# Shaping a nanobody against a putative bacterial restriction endonuclease

A phenylalanine projects from a helix of the target, a bacterial protein containing a putative restriction endonuclease domain, into a largely hydrophobic site bordered by β-strands.

Target sequence: MADAIEIDNTEEKRKFTYADYLKWEGPERYQLIKGEAYMMASPSVEHQAILRELTIHFGSWLRGKPCQVFSAPLDVRLFPKKDNSDDTVVQPDLLVVCDKSKLAKNSINGAPELVVEILSPSNTHKELFLKFQYYLEAGVKEYWIINPESKHVLVHLFEDGHITSALYKENAAISVSVLPGLVINLGEIW

Starting nanobody: QVQLVESGGGSVQAGGSLRLSCAASGQTSSIYLMGWFRQAPGKEREGVAALLTSVDYTYYADSVKGRFTVSLDNAKNTVYLQMNSLKPEDTALYYCAATTNWFFVPGAPSSYDYWGQGTQVTVSA

Structure prediction before any mutation:
């Protein structure tokens, strides 16, 4: 999961768009959240190991099925516009897309059905709050927040203006709501 | 620091209505979730209703769905609980709560950092 640092244009505080984002060069990766740029930090070995295991579990189950799983790096345009004037581009650690019309050549255009974020120590409250807010507004159905330190997984389900949430401990089994029949045994991902 | 002050409690007959208010003050810009809890004597504190401060998403306990409505006035930093069709089982001390923690379960008391002192609701048969 990326730890982002807000980028400030010293003469003017400028809001960036996806069109601007596409012109950026260099080794650093960024996210845009409502026009504000956040530079992404490199993930830890622990973060990558959890992501690997989740990718194996989701990917194995999804083989031959219509939904697809992806892991970062991959741009997700939560509110895509044809003229590229949209201002929110994120890279979730893992995501599931069931609506193939959202798949573009270089990005996911629209809300994935499921998003997973794996926490790192350098995440800020602001970044996490904004991501939560905009995943809901974009139409994400299921949102997982994984805390590697506590080995807990918080699952939020969003349906028609209502939120249902559950906290799962280290060895719990999670039934994936958007993928009926898939169960993730958390003891297998740490 | 966030301070929460409830008001609007009182006594009412079954079938009646009450509206609770909770005014938030202090560093309110960091609040992600505001909610209502209740505790009857000898019972554990239980979640009643909650809302996200920045989007139109709400939580309701099954026991109050359709009867209670939670709402927010951002200009006044005040959350309300409209309680209709009250039952004697709704008798409890009602607490306002807020969290600045993004890692929350809306109905779980452990998710909330700030609490009011409570306002009594008594529903007589």
């Amino acid at each position: 999961m990326a730890d982002a640092i807000e980028i400030d244009n010293t003469e003017e505080k400028r809001k960036f768009t996806y069109a601007d984002y596409l012109k950026w060069e260099g080794p650093e990766r960024y996210q845009l959240i409502k026009g504000e740029a956040y530079m992404m930090a490199s993930p830890s070995v622990e973060h990558q190991a959890i992501l690997r295991e989740l990718t194996i579990h989701f990917g194995s189950w999804l083989r031959g099925k219509p939904c697809q799983v992806f892991s970062a790096p991959l741009d997700v345009r939560l509110f895509p516009k044809k003229d590229n004037s949209d201002d929110t581009v994120v890279q979730p650690d893992l995501l599931v897309v069931c609506d193939k019309s959202k798949l573009a050549k270089n990005s996911i255009n629209g809300a994935p059905e499921l998003v997973v974020e794996i926490l790192s120590p350098s995440n800020t409250h602001k970044e996490l709050f904004l991501k939560f807010q905009y995943y809901l507004e974009a139409g994400v159905k299921e949102y997982w927040i994984i805390n590697p330190e506590s080995k807990h997984v918080l699952v939020h389900l969003f349906e028609d203006g209502h939120i249902t949430s559950a906290l799962y401990k280290e060895n719990a089994a999670i039934s994936v709501s958007v993928l009926p029949g898939l169960v993730i045994n958390l003891g297998e991902i740490w | 620091q966030v301070q929460l002050v409830e008001s609007g409690g009182g006594s009412v007959q079954a079938g009646g209505s009450l509206r609770l208010s909770c005014a938030a003050s202090g560093q309110t810009s960091s609040i992600y979730l505001m909610g209502w809890f209740r505790q009857a004597p000898g019972k554990e504190r239980e979640g009643v209703a909650a809302l996200l401060t920045s989007v139109d998403y709400t939580y309701y306990a099954d026991s109050v769905k359709g009867r209670f409505t939670v709402s927010l006035d951002n200009a006044k930093n005040t959350v309300y609980l409209q309680m209709n069709s009250l039952k004697p089982e709704d008798t409890a001390l009602y607490y306002c709560a807020a969290t600045t923690n993004w890692f929350f379960v809306p109905g779980a008391p452990s998710s909330y950092d700030y609490w009011g002192q409570g306002t009594q609701v008594t529903v007589s048969a």

That phenylalanine, target F132, lies between the nanobody's CDR2 and CDR3 loops. All structures and binding effects here are computed, not measured. Each variant is built on and compared with the current lead, initially the starting design, and every substitution is in the nanobody.

## 1. F103V/F104Y

In CDR3, F103 rests on target I145, L154 and L167, and F104 on target F132 and H156. What does F103V/F104Y do?

It is predicted to bind far worse, and no reliable pose emerges. Shrinking one hydrophobic side chain or adding a hydroxyl to the other could be responsible.

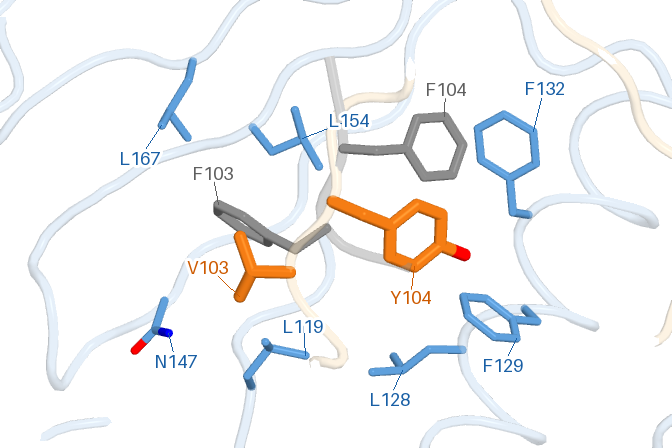
F103V/F104Y, with old side chains gray, new ones orange, and target L119, L128, F129, F132, N147, L154 and L167 blue. Throughout, dashed lines are the polar contacts of just the one model drawn; the text follows the consensus of the predictions, so the two can differ.

## 2. Y32F

Y32 in CDR1 leans on target F129 and hydrogen-bonds to the backbone of target H125. What happens when Y32F removes its hydroxyl?

This is predicted to impair binding severely. Phenylalanine cannot make that bond, but without a trustworthy pose the cause remains uncertain.

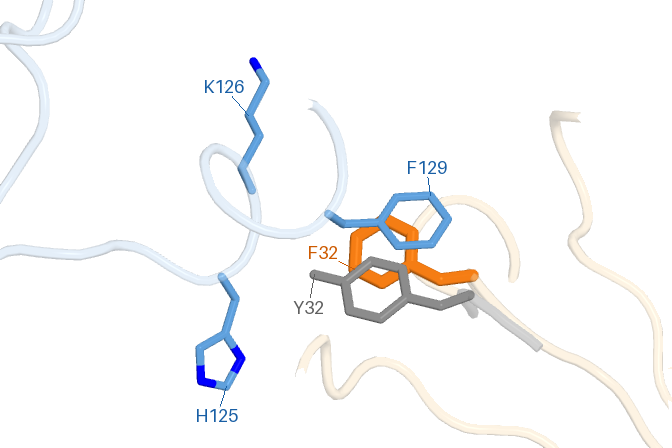
Y32F with target H125, K126 and F129.

## 3. Y57K

Y57 in CDR2 lies against target L136, F158, G161 and H162. How does Y57K compare?

It is a much poorer predicted binder, with no dependable placement. A flexible, charged lysine probably cannot replace a broad ring on this partly hydrophobic patch.

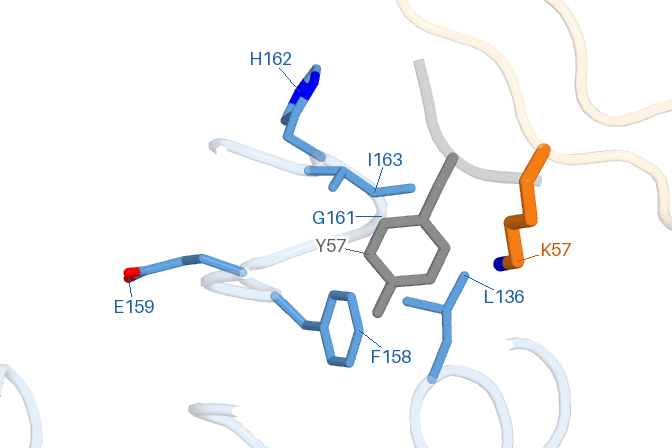
Y57K with target L136, F158, E159, G161, H162 and I163.

## 4. D56G

D56 in CDR2 only grazes target G161. What follows from D56G?

The substitution is predicted to boost binding greatly and joins the current lead. G56 still grazes G161, while nanobody L52 gains target I163 and nanobody S54 loses its hydrogen bond to target Q133. Glycine may ease the loop's turn or remove an unfavorable charge.

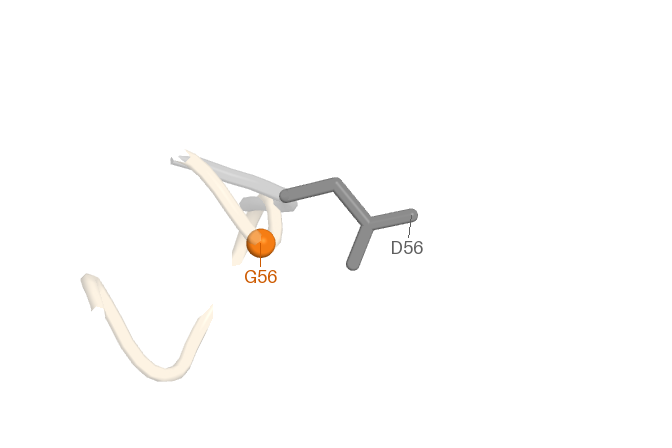
D56G, with no target residue close enough to draw.

## 5. Y32L/F104A

Y32 now touches target F129, and F104 meets target F132 and H156. What if Y32L/F104A replaces both rings?

The variant is predicted to bind worse. L32 keeps F129 and nanobody F103 gains target N147, but A104 only brushes target L154 and H156. Lost packing at 104 is a plausible cause, though neither substitution is isolated.

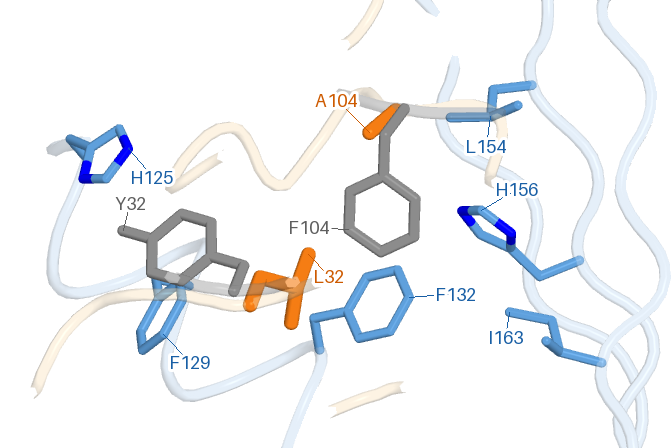
Y32L/F104A with target H125, F129, F132, L154, H156 and I163.

## 6. F103W

F103 covers target strand residues I145, L154 and L167. How does the larger ring of F103W fare?

It is predicted to improve binding and is carried forward with D56G. Tryptophan keeps those partners and adds target N147 and H152, suggesting that it covers the strand surface more fully.

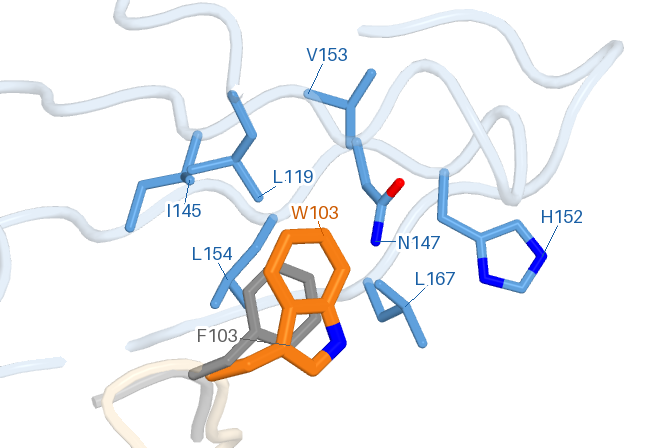
F103W with target L119, I145, N147, H152, V153, L154 and L167.

## 7. W102Y

W102 in CDR3 sits against target L119, H125, L128 and I145. What does W102Y change?

Predicted binding is about the same, so the current lead stays. Tyrosine retains only L119 and L128, which suggests that tryptophan's extra reach is dispensable.

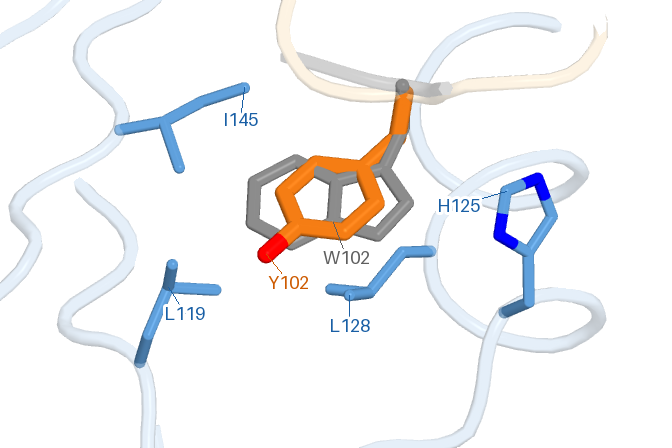
W102Y with target L119, H125, L128 and I145.

## 8. P106H

P106 in CDR3 contacts target I163. What comes of P106H?

It is predicted to diminish binding sharply. Histidine instead meets target T164 and S165, hydrogen-bonding to the latter's backbone and side chain. These bonds apparently cannot compensate for losing proline, which may hold the loop in shape.

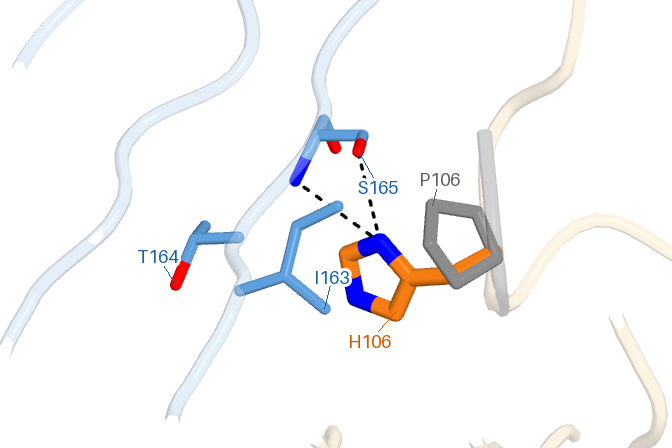
P106H with target I163, T164 and S165.

## 9. W103F/V105I

W103 spans target I145, N147, H152, L154 and L167, and its CDR3 neighbor V105 touches target S165. How does W103F/V105I compare?

It is a poorer predicted binder. F103 gives up N147 and H152, while I105 adds L154 and L167. The bulkier isoleucine seemingly fails to offset undoing variant 6.

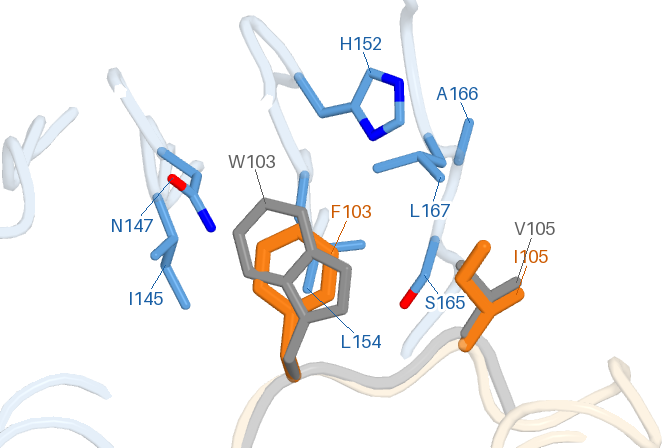
W103F/V105I with target I145, N147, H152, L154, S165, A166 and L167.

## 10. N101D

N101 in CDR3 has no consistent target contact. Does the negative charge of N101D matter?

Predicted binding is essentially unchanged, and N101 stays. Aspartate also finds no lasting partner, probably explaining the tolerance.

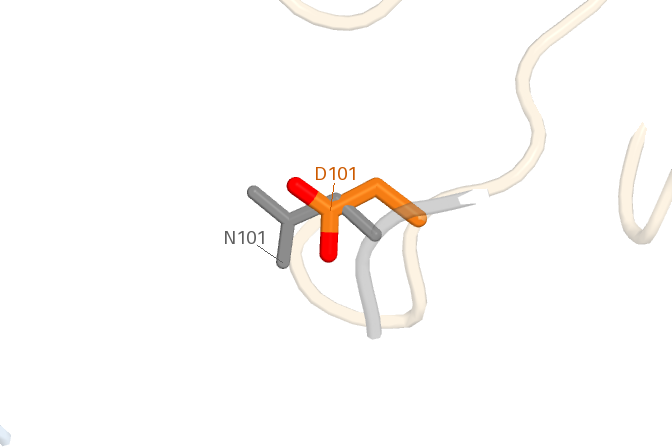
N101D, with no target residue near enough to show.

## 11. T58D/Y59N

In CDR2, T58 forms backbone-to-backbone hydrogen bonds with target G161 and I163 and also bonds to target H162, while Y59 skims I163. What does T58D/Y59N do?

The pair is predicted to impair binding. D58 keeps those bonds, and N59 bonds to the I163 backbone. Target I163 gains nanobody Y57 but loses nanobody P106. These contacts offer no clear explanation.

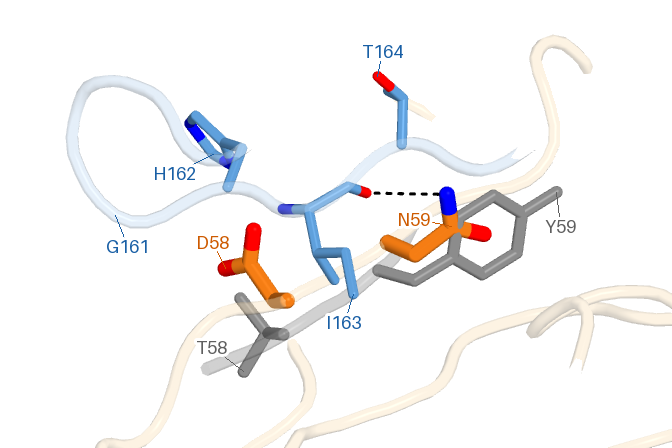
T58D/Y59N with target G161, H162, I163 and T164.

## 12. V55T

V55 in CDR2 meets target helix residues L136 and E137. What about the similarly shaped but more polar V55T?

It is predicted to bind about equally well and is not kept. Threonine loses E137 but retains L136, which may be sufficient.

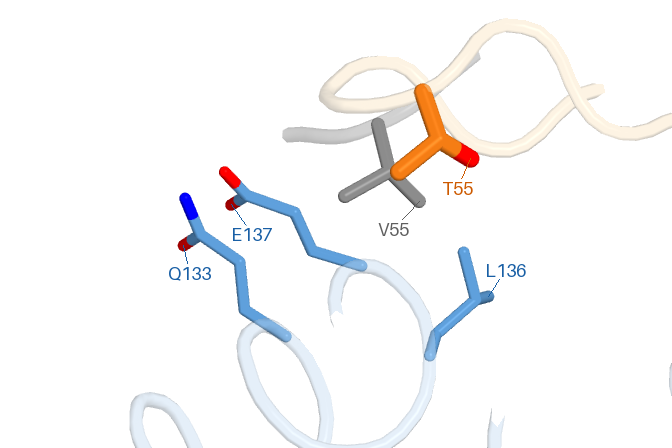
V55T with target Q133, L136 and E137.

## 13. I31W/Y59L

I31 in CDR1 has no persistent target partner, and Y59 just reaches target I163. How does I31W/Y59L fare?

It is predicted to bind much worse. W31 remains unengaged, while L59 settles against I163. Among other shifts, nanobody L52, V55 and Y57 lose target I163, L136 and F158, respectively. Disturbed CDR2 packing may outweigh contacts gained elsewhere, but neither substitution can be singled out.

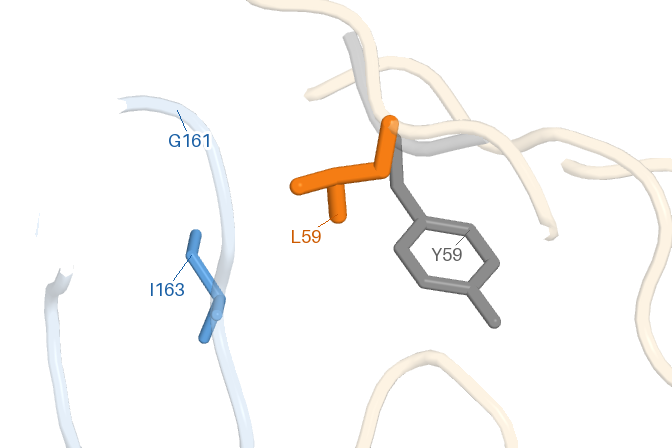
Y59L with target G161 and I163, the old binder overlaid on the new pose.

## 14. F104V

F104 bridges the target's helix at F132 and strand at H156. What is the effect of F104V?

It is predicted to diminish binding greatly. Valine scarcely reaches target L154, and nanobody Y57 loses target F158. Like alanine in variant 5, it seems too short to fill this space.

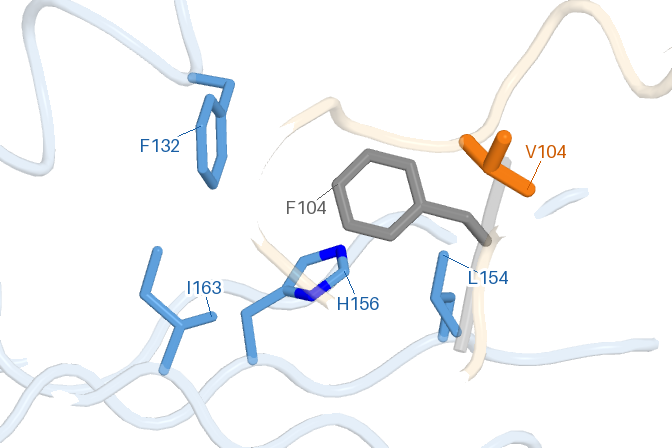
F104V with target F132, L154, H156 and I163.

## 15. Y59N

Y59 makes only glancing contact with target I163. What does Y59N do alone?

Predicted binding holds roughly level, and Y59 stays. N59 again bonds to the I163 backbone, and nanobody P106 again loses I163. This implicates T58D in variant 11, perhaps through an ill-placed charge or the loss of threonine's preference for strands.

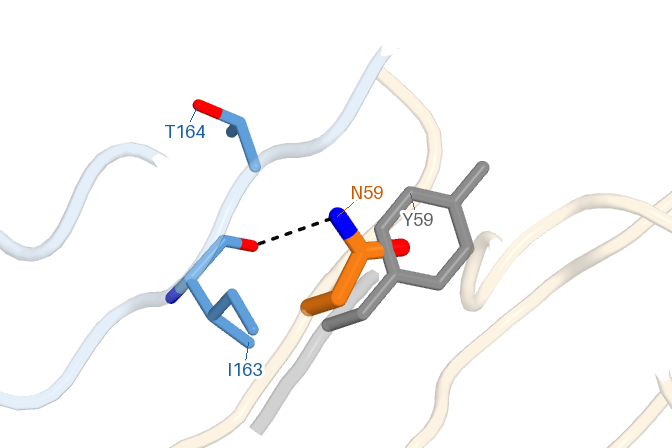
Y59N with target I163 and T164.

## 16. Y32L/W102Y

In the current lead, Y32 touches target F129 and bonds to its backbone, while W102 meets target L119, H125, L128 and I145. What does Y32L/W102Y yield?

It is a better predicted binder and becomes the current lead. L32 contacts target F129 and F132. Y102 meets target L128, F132 and I145, and its backbone bonds to target H156. Nanobody L52 gains target L136, while nanobody P106 loses target I163.

Since W102Y alone is neutral, the gain probably comes from Y32L or from the two fitting together around F132.

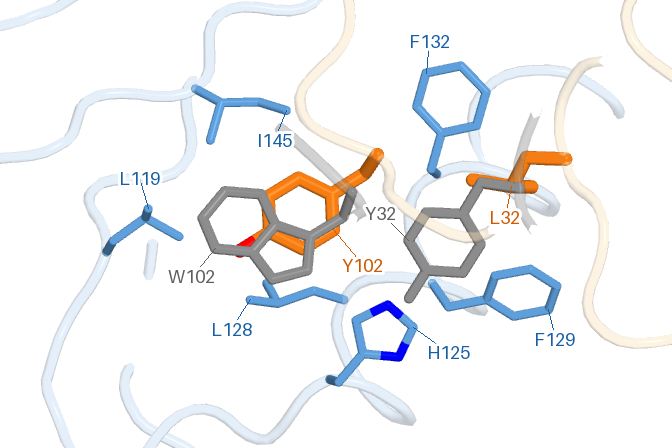
Y32L/W102Y with target L119, H125, L128, F129, F132 and I145.

## 17. V55Y

V55 still rests on target L136 and E137. What happens when V55Y introduces a ring?

Predicted binding is comparable, so V55 remains. Tyrosine keeps both partners, adds target Q133 and hydrogen-bonds to E137, while nanobody S54 bonds to Q133. Such polar bonds may merely replace bonds to water.

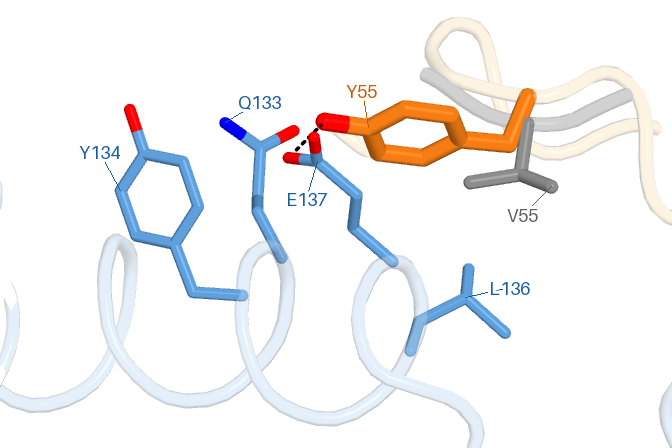
V55Y with target Q133, Y134, L136 and E137.

## 18. L52F

L52 in CDR2 nestles among target F132, L136 and I163. How does L52F compare?

It is a far poorer predicted binder. F52 keeps those partners and nanobody W103 gains target L119, but nanobody Y102 loses target F132, I145 and its bond to H156. The larger ring may push CDR3 out of position.

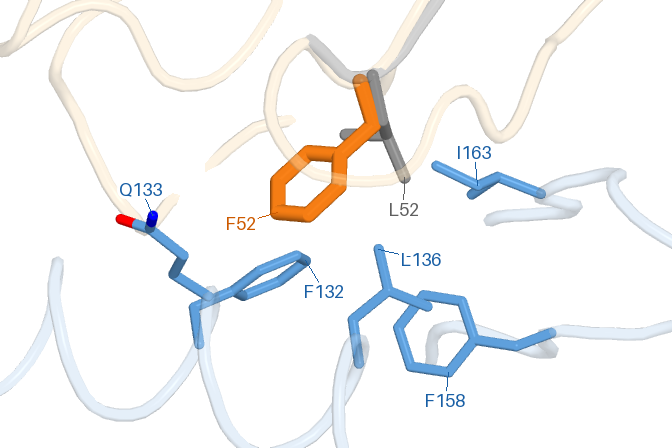
L52F with target F132, Q133, L136, F158 and I163.

## What the target wants

The best design is variant 16, carrying Y32L/D56G/W102Y/F103W. It is predicted to bind far better than the start, with a confidently modelled interface.

Final nanobody: QVQLVESGGGSVQAGGSLRLSCAASGQTSSILLMGWFRQAPGKEREGVAALLTSVGYTYYADSVKGRFTVSLDNAKNTVYLQMNSLKPEDTALYYCAATTNYWFVPGAPSSYDYWGQGTQVTVSA

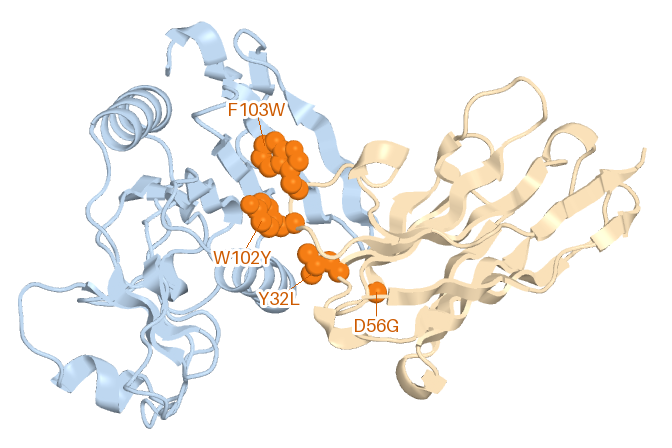
The final complex, with the target pale blue, the nanobody pale orange and side chains that differ from the start as orange spheres.

The predictions favor surrounding target F132 with leucines at nanobody positions 32 and 52, tyrosine at 102 and phenylalanine at 104, while tryptophan at 103 covers the neighboring strands. In CDR2 they favor glycine at 56, tyrosine at 57 and threonine at 58, whose backbone pairs with the target's. CDR3 does better with proline at 106 than with histidine.

Nanobody positions 55 and 101 tolerate the substitutions tried, and 59 accepts asparagine. The predictions disfavor shrinking 104, enlarging 52, phenylalanine at 32, lysine at 57, the I31W/Y59L pair and probably aspartate at 58. Overall, they reward well-fitted hydrophobic packing more consistently than added hydrogen bonds.